# Side-chain changes in a minibinder against rRNA methyltransferase H

The target was ribosomal RNA large subunit methyltransferase H from Methylocella silvestris: MRLILLCVGRCKAGPETELSQRYIERANAAGRALGFPRVELREFDESRAREPALRKAAEAKTILASLSPGARLVALDESGALVSSREFSAFLGKTRDEGAPALTLAIGGADGLSGEILEAASPIVSFGRMTFPHQLVRIMAAEQLYRAMTILAGHPYHRD

The starting design was a 68-residue minibinder: SGEDLREYKRYVDEVDRRLLVEIYERFLRRKGLEALNAVAREIEEQGVEYYYPFYFVMLEVIEEERAR

The predicted pose of the binder on its target:
């Protein structure tokens, strides 16, 4: 099953981009033996529309258009169910075993995800609330993908 | 706890730690120590398991700044 971390908003070159790439590279390397032949991060620009609702709607259209046939859409949002790293890893394993060809984990921009994305996502998840920059949220999501691979592999990286 | 912090330092990749230190030092310059402390307290209230190693490197930066 392909894993795509899909981010609204581009991250500038710097320590945030480097750290996200390091976690994605580890997740991709670990995932190949676990039935995740590709783990990747994709990003696209936030909408330039003046109204927040119009920005979210345009971004939602781009997210939905990016989905391959049969892809599972998962939304990362503060309104989502709070999941442990073990629960998230088990979910990824189950979705793979059900034969899904891809799973996309979507992260909204500054305005968050639209209601259309939250309704289309199955499920909506949260790794906790944060009051600081979006760039850190994507780093944490990339680390959670790597952590999920280590749990599925039985690697001692994860500690309860 | 200080014991947990020492144990986590053994398992954090050194390049990842340096990148996080750079991110948190930039946050300190922009927002100050009280703002970074507020983020650390918020993480503690939610439970730290979701924020490892992010939380423990953050504490390291806070402690180092207080020592200056």
């Amino acid at each position: 099953m392909r894993l795509i971390l899909l981010c609204v908003g581009r991250c500038k070159a710097g320590p945030e981009t480097e750290l996200s790439q390091r976690y994605i590279e580890r997740a991709n390397a670990a995932g190949r033996a676990l039935g995740f032949p590709r783990v990747e991060l994709r990003e696209f620009d936030e909408s330039r529309a003046r109204e927040p609702a119009l920005r979210k709607a345009a971004e939602a259209k781009t997210i939905l258009a990016s989905l391959s046939p049969g892809a599972r859409l998962v939304a990362l949002d503060e309104s989502g169910a709070l999941v442990s790293s073990r629960e998230f890893s088990a979910f990824l394993g189950k979705t793979r075993d059900e034969g899904a060809p891809a799973l996309t984990l979507a992260i909204g921009g500054a305005d968050g995800l639209s209601g259309e994305i939250l309704e289309a996502a199955s499920p909506i998840v949260s790794f906790g609330r944060m009051t600081f920059p979006h760039q850190l949220v994507r780093i944490m999501a990339a680390e959670q993908l790597y952590r999920a691979m280590t749990i599925l592999a039985g690697h001692p990286y994860h500690r309860d | 706890s200080g014991e947990d912090l020492r144990e986590y330092k053994r398992y954090v990749d050194e390049v990842d730690r340096r990148l996080l230190v750079e991110i948190y030092e930039r946050f300190l310059r922009r927002k100050g120590l009280e703002a970074l402390n507020a983020v650390a307290r918020e993480i503690e209230e939610q439970g730290v398991e979701y924020y490892y190693p992010f939380y423990f490197v953050m504490l390291e930066v806070i402690e180092e700044e207080r020592a200056r």

The site combined a hydrophobic patch (target F132, P133, L136, I139 and M140) with a helix bearing charged residues (target E16, E18, R22 and R26). Target S84, S85 and Q144 offered polar groups, as did the tail around target R159.

All structures and binding effects here were computed, so read them as predictions, not measurements. Each step altered the parent, the best design so far. Residues belong to the binder unless labelled as the target's.

## Step 1

Y11D+I23A+Y52Q+P53E probably ranked worse, and the parent stayed. E53 formed a salt bridge with target R147 but sat near the like charge of target E143, where proline had packed. A23 still met target P15 and E16, with less hydrophobic surface. Repulsion and thinner packing may have outweighed the new ion pairs, including D11's with target R159.

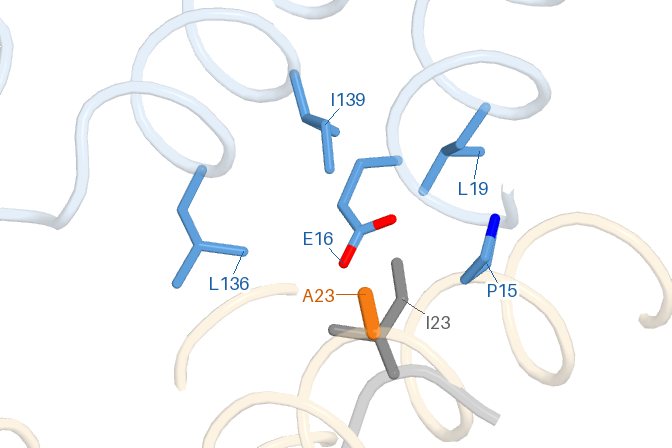
I23A near target P15 and E16, with the old side chain gray, the new one orange and target residues blue. These views use one predicted model apiece and draw its polar contacts as dashes; the discussion ignores those that don't recur across predictions.

## Step 2

D13E+V15E+N37E+Y50E ranked about level with the parent and was not kept. Y50 had rested against target L82, V83, S84 and F127; E50 hydrogen-bonded to the backbone of target S85, perhaps an even trade. E13 preserved the salt bridges to target R22 and R26.

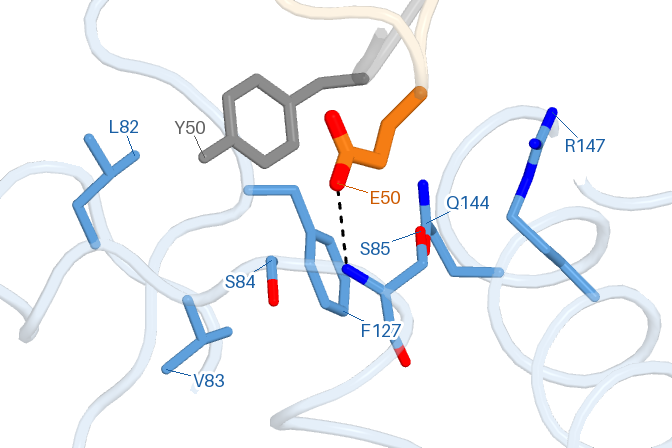
Y50E beside target L82, S84, S85 and F127.

## Step 3

E22Q+R26K+Y51F had a roughly neutral predicted effect, leaving the parent in place. Q22 still touched target P15, and K26 supplied the positive charge for target E16. F51 added packing against target F127 and F132, while Y11 lost hold of target R159.

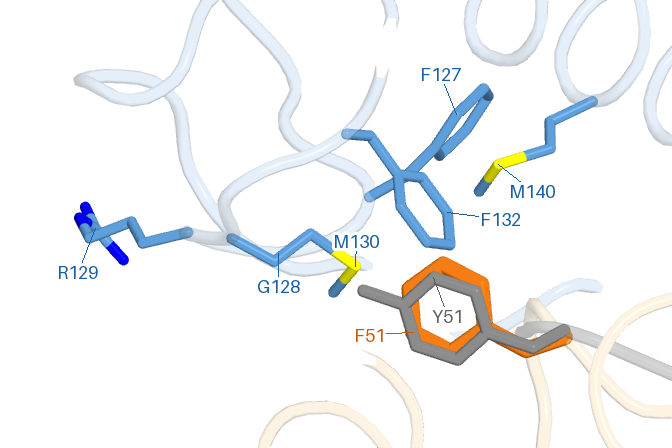
Y51F among target F127, M130, F132 and M140.

## Step 4

L20M+E45R+Y50D was predicted to bind far worse and was dropped. The binder adopted a different pose, in which none of the new residues made a lasting contact. Losing L20's packing against target L19 may have mattered, but no change was tested alone.

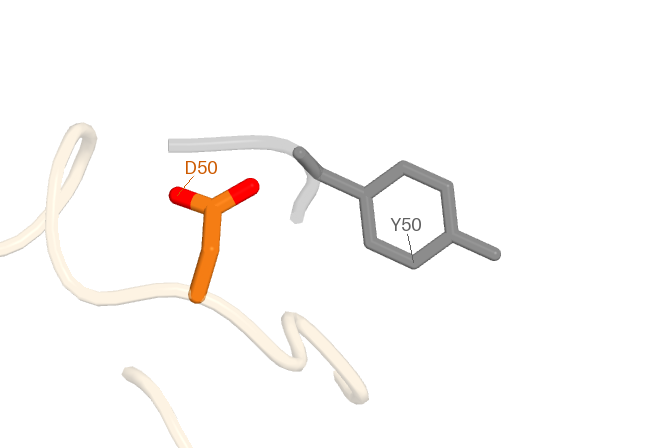
Y50D, with the old binder laid onto the new pose and no target residue near enough to draw.

## Step 5

V15Q+Q46E+Y50V+F54L left the ranking about the same and was set aside. F54 had packed against target Y23, I139, M140 and E143, whereas the smaller leucine only grazed the hydrophobic patch. New hydrogen bonds, from Q15 to target E18 and from the V50 backbone to target Q144, may have compensated.

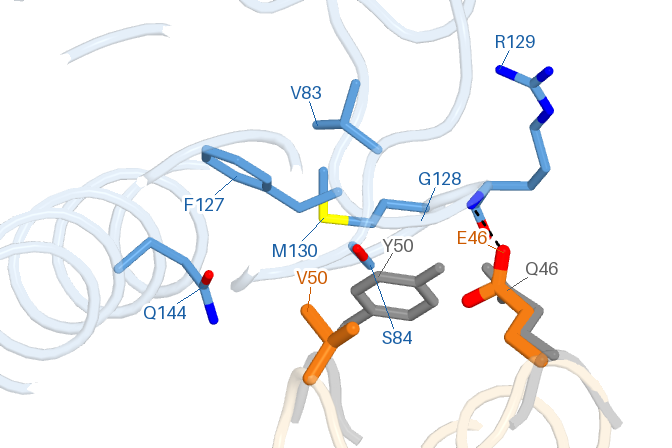
Y50V+Q46E near target F127, R129 and Q144.

## Step 6

D13N+E45R+Q46I made little predicted difference, so the parent remained. I46 exchanged glutamine's hydrogen bond to the backbone of target R129 for nonpolar contact with target L82 and G128. N13 replaced its predecessor's salt bridges with a hydrogen bond to target R22, and R45 brought a like charge near target R129.

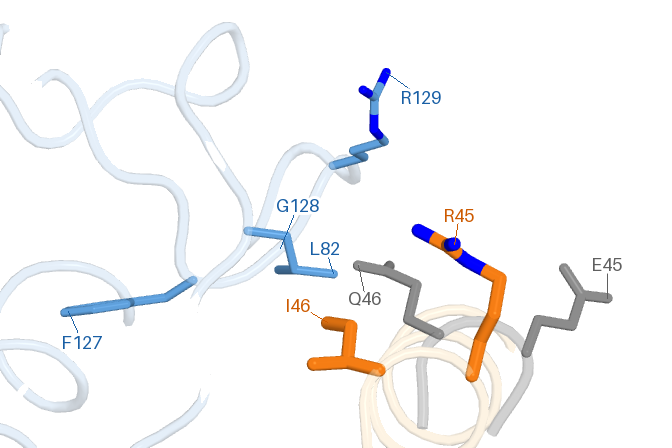
Q46I+E45R beside target L82, G128 and R129.

## Step 7

E45R+Y50D+Y52L ranked slightly better and became the parent. D50 gave up tyrosine's broad packing but hydrogen-bonded to both the backbone and side chain of target S85, a role suited to a short carboxylate. L52 lost the backbone hydrogen bond to target R147, and R45 had no steady partner. Step 4 had also included E45R+Y50D, suggesting that its setback involved L20M or the absence of Y52L.

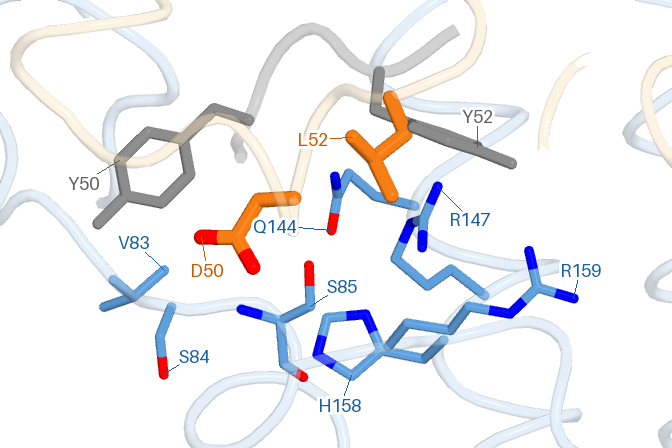
Y50D+Y52L near target S84, S85, Q144 and R147.

## Step 8

For V39I+Q46I+Y51N the predicted effect was positive, and all three were carried forward. The larger I39 reached target P133 as well as F132, and I46 extended from target G128 to L82 and F132. N51 surrendered tyrosine's contacts with target F127, while the unchanged E42 gained a hydrogen bond to the backbone of target R129. Fuller hydrophobic coverage of this loop plausibly helped, although Q46I had brought no net gain in step 6.

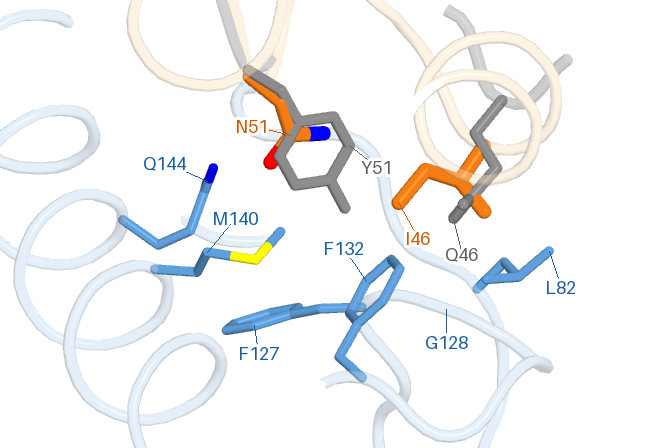
Q46I+Y51N among target L82, F127, F132 and M140.

## Step 9

V15E+R26K+D50E+R66K ranked far worse and was discarded. The longer E50 touched only target S84, losing all of aspartate's hydrogen bonds, and E15 lay near the like charge of target E18. Since V15E and R26K had appeared in neutral steps, the lost bonds seemed the likelier cause.

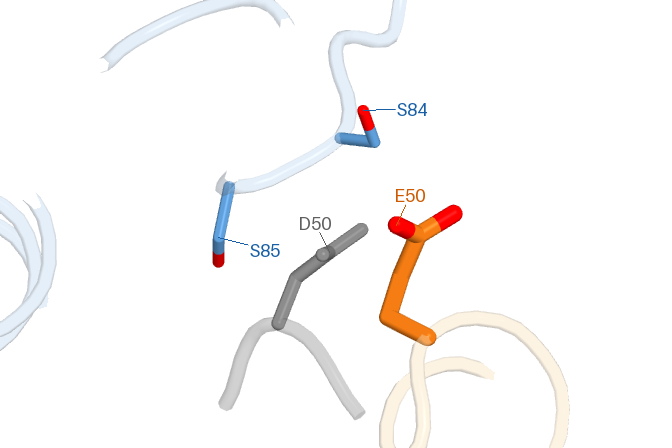
D50E by target S84 and S85, with the old binder laid onto the new pose.

## Step 10

With L5E+R26K+F27Y, predicted binding was far worse, and the parent held. Y27's hydroxyl allowed a hydrogen bond to target E16, which also paired with K26. However, the pose shifted and I39 left target F132 and P133. E5, like the leucine before it, made no steady target contact, and the trigger for the shift was unclear.

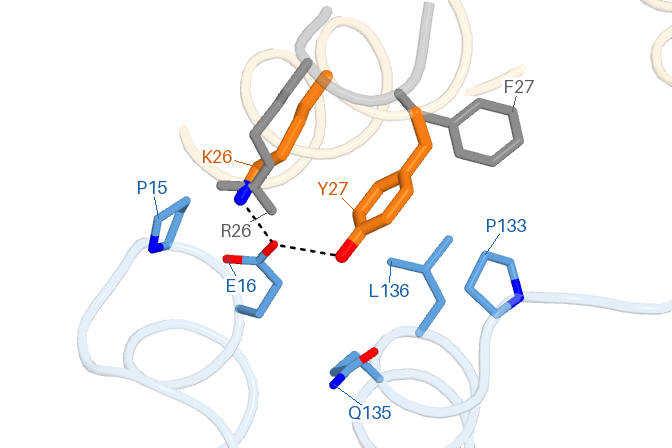
F27Y+R26K near target E16, P133 and L136.

## Step 11

A38R+R45E+D50Y+L52Y had a strongly negative predicted effect and was rejected. The restored Y50 and Y52 hydrogen-bonded to the backbones of target S84 and Y157, respectively, but the bonds to target S85 vanished. I39 also lost target P133, and E42 its bond to target R129. The bulky rings may have fitted poorly alongside the changes from step 8.

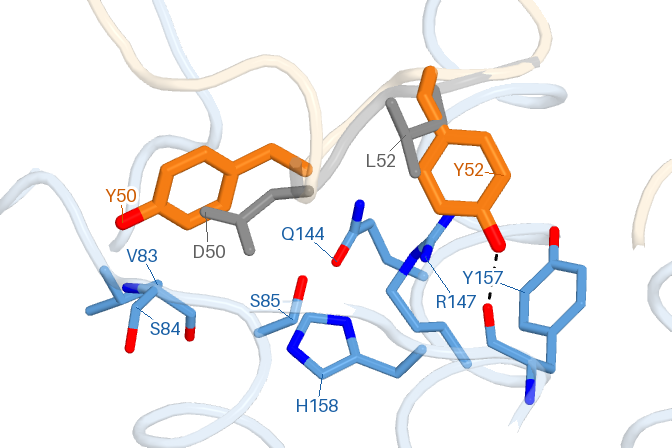
D50Y+L52Y beside target S84, S85, R147 and Y157.

## Step 12

Y11N+D13N+F27Y+N37E was predicted to bind better, making it the new parent. Y11 had only brushed target R159; the compact N11 packed against target Y157 and hydrogen-bonded to its backbone. N13 again traded salt bridges for a hydrogen bond to target R22, Y27 stayed on target P133, and E37 had no steady partner. N11 offered the most visible explanation, though it was not isolated.

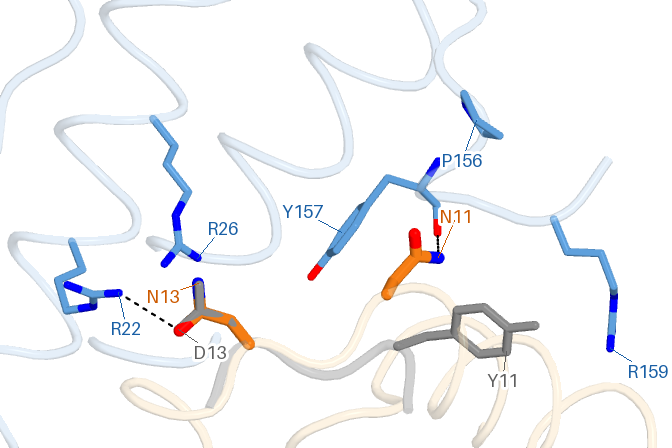
D13N+Y11N near target R22, R26, Y157 and R159.

## Step 13

N11V+I23Y+Y27Q ranked worse and was not adopted. V11 still touched target Y157 but lacked an amide to bond with it, and Q27 scarcely reached target P133, where a ring had packed. Y23 gained target L136 as Y24 lost it, so the extra bulk may have added little.

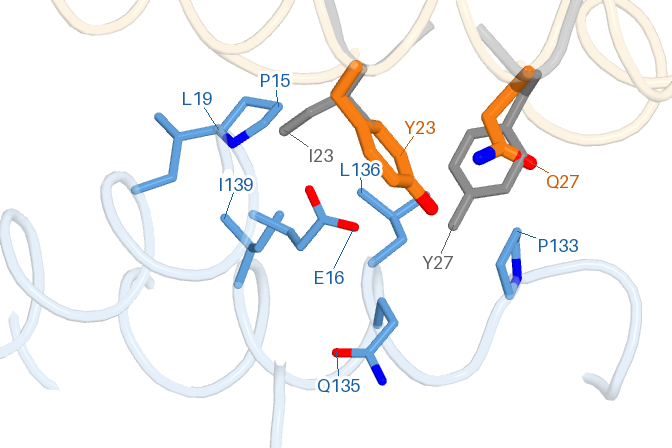
I23Y+Y27Q among target P15, E16, P133 and L136.

## Step 14

After D4L+E7M+N11I+D50E the ranking was essentially unchanged, and the parent stayed. M7 and I11 kept their packing on the target's tail but lost the hydrogen bonds. E50 lost those to target S85, yet, unlike in step 9, its backbone bonded to target Q144 and R147. That anchoring may explain why glutamate was tolerated here.

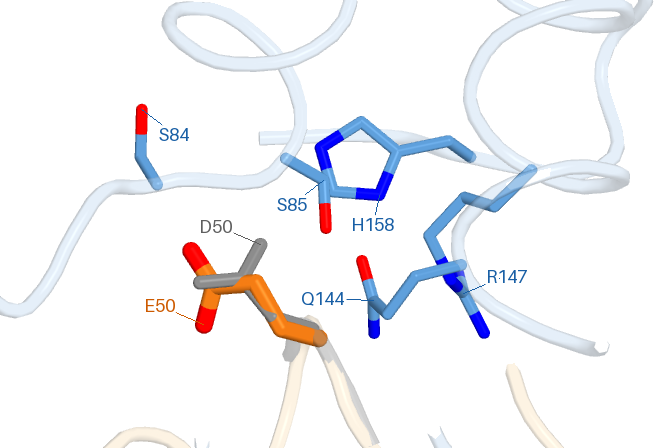
D50E near target S84, S85, Q144 and R147.

## Step 15

N13Q+V15Q+E22I+F54Y was predicted to bind far worse and was not retained. Y54 hydrogen-bonded to target E143 but lost phenylalanine's packing against target L136 and I139, and Y24 also left target L136. A hydroxyl may have suited this hydrophobic patch poorly. New hydrogen bonds from Q13 and Q15 did not rescue the design.

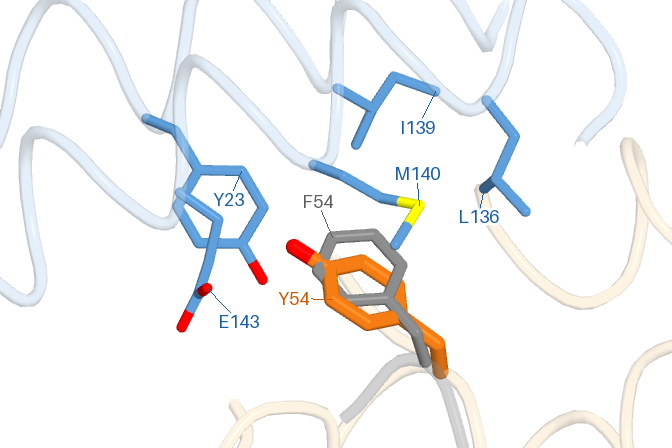
F54Y among target L136, I139, M140 and E143.

## What the predictions favor

The best design came from step 12, included the changes from steps 7 and 8, and ranked far better than the start: SGEDLREYKRNVNEVDRRLLVEIYERYLRRKGLEALEAIAREIERIGVEDNLPFYFVMLEVIEEERAR

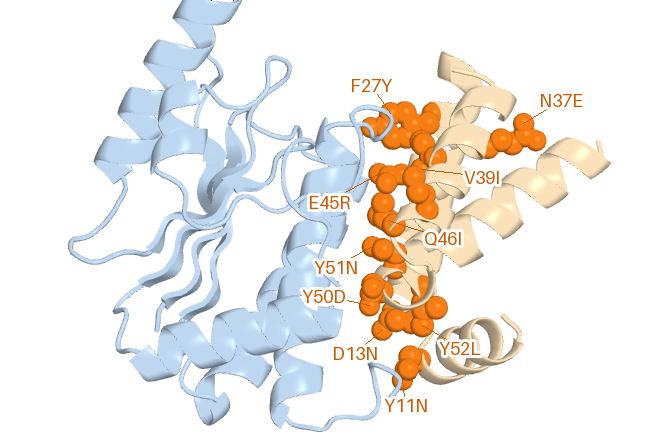
The final complex, with the target pale blue, the binder pale orange and side chains that differ from the start as orange spheres.

Because changes came in groups, preferences at single positions are inferences. The predictions favor a hydrophobic center: phenylalanine at 54 against target L136, I139 and M140, isoleucines at 39 and 46 around target F132, and an aromatic ring at 27 on target P133. Along the target's charged helix, they favor retaining nonpolar L19, L20 and I23, with acidic D16 facing target R22 and R26 and a basic residue at 26 facing target E16.

At the edges, they favor short polar side chains, D50 for target S85 and N11 for target Y157, although both were replaceable in one combination. They caution against tyrosine at 54, methionine at 20, probably an acid at 53 beside target E143, and combinations that gain a hydrogen bond while loosening the hydrophobic center.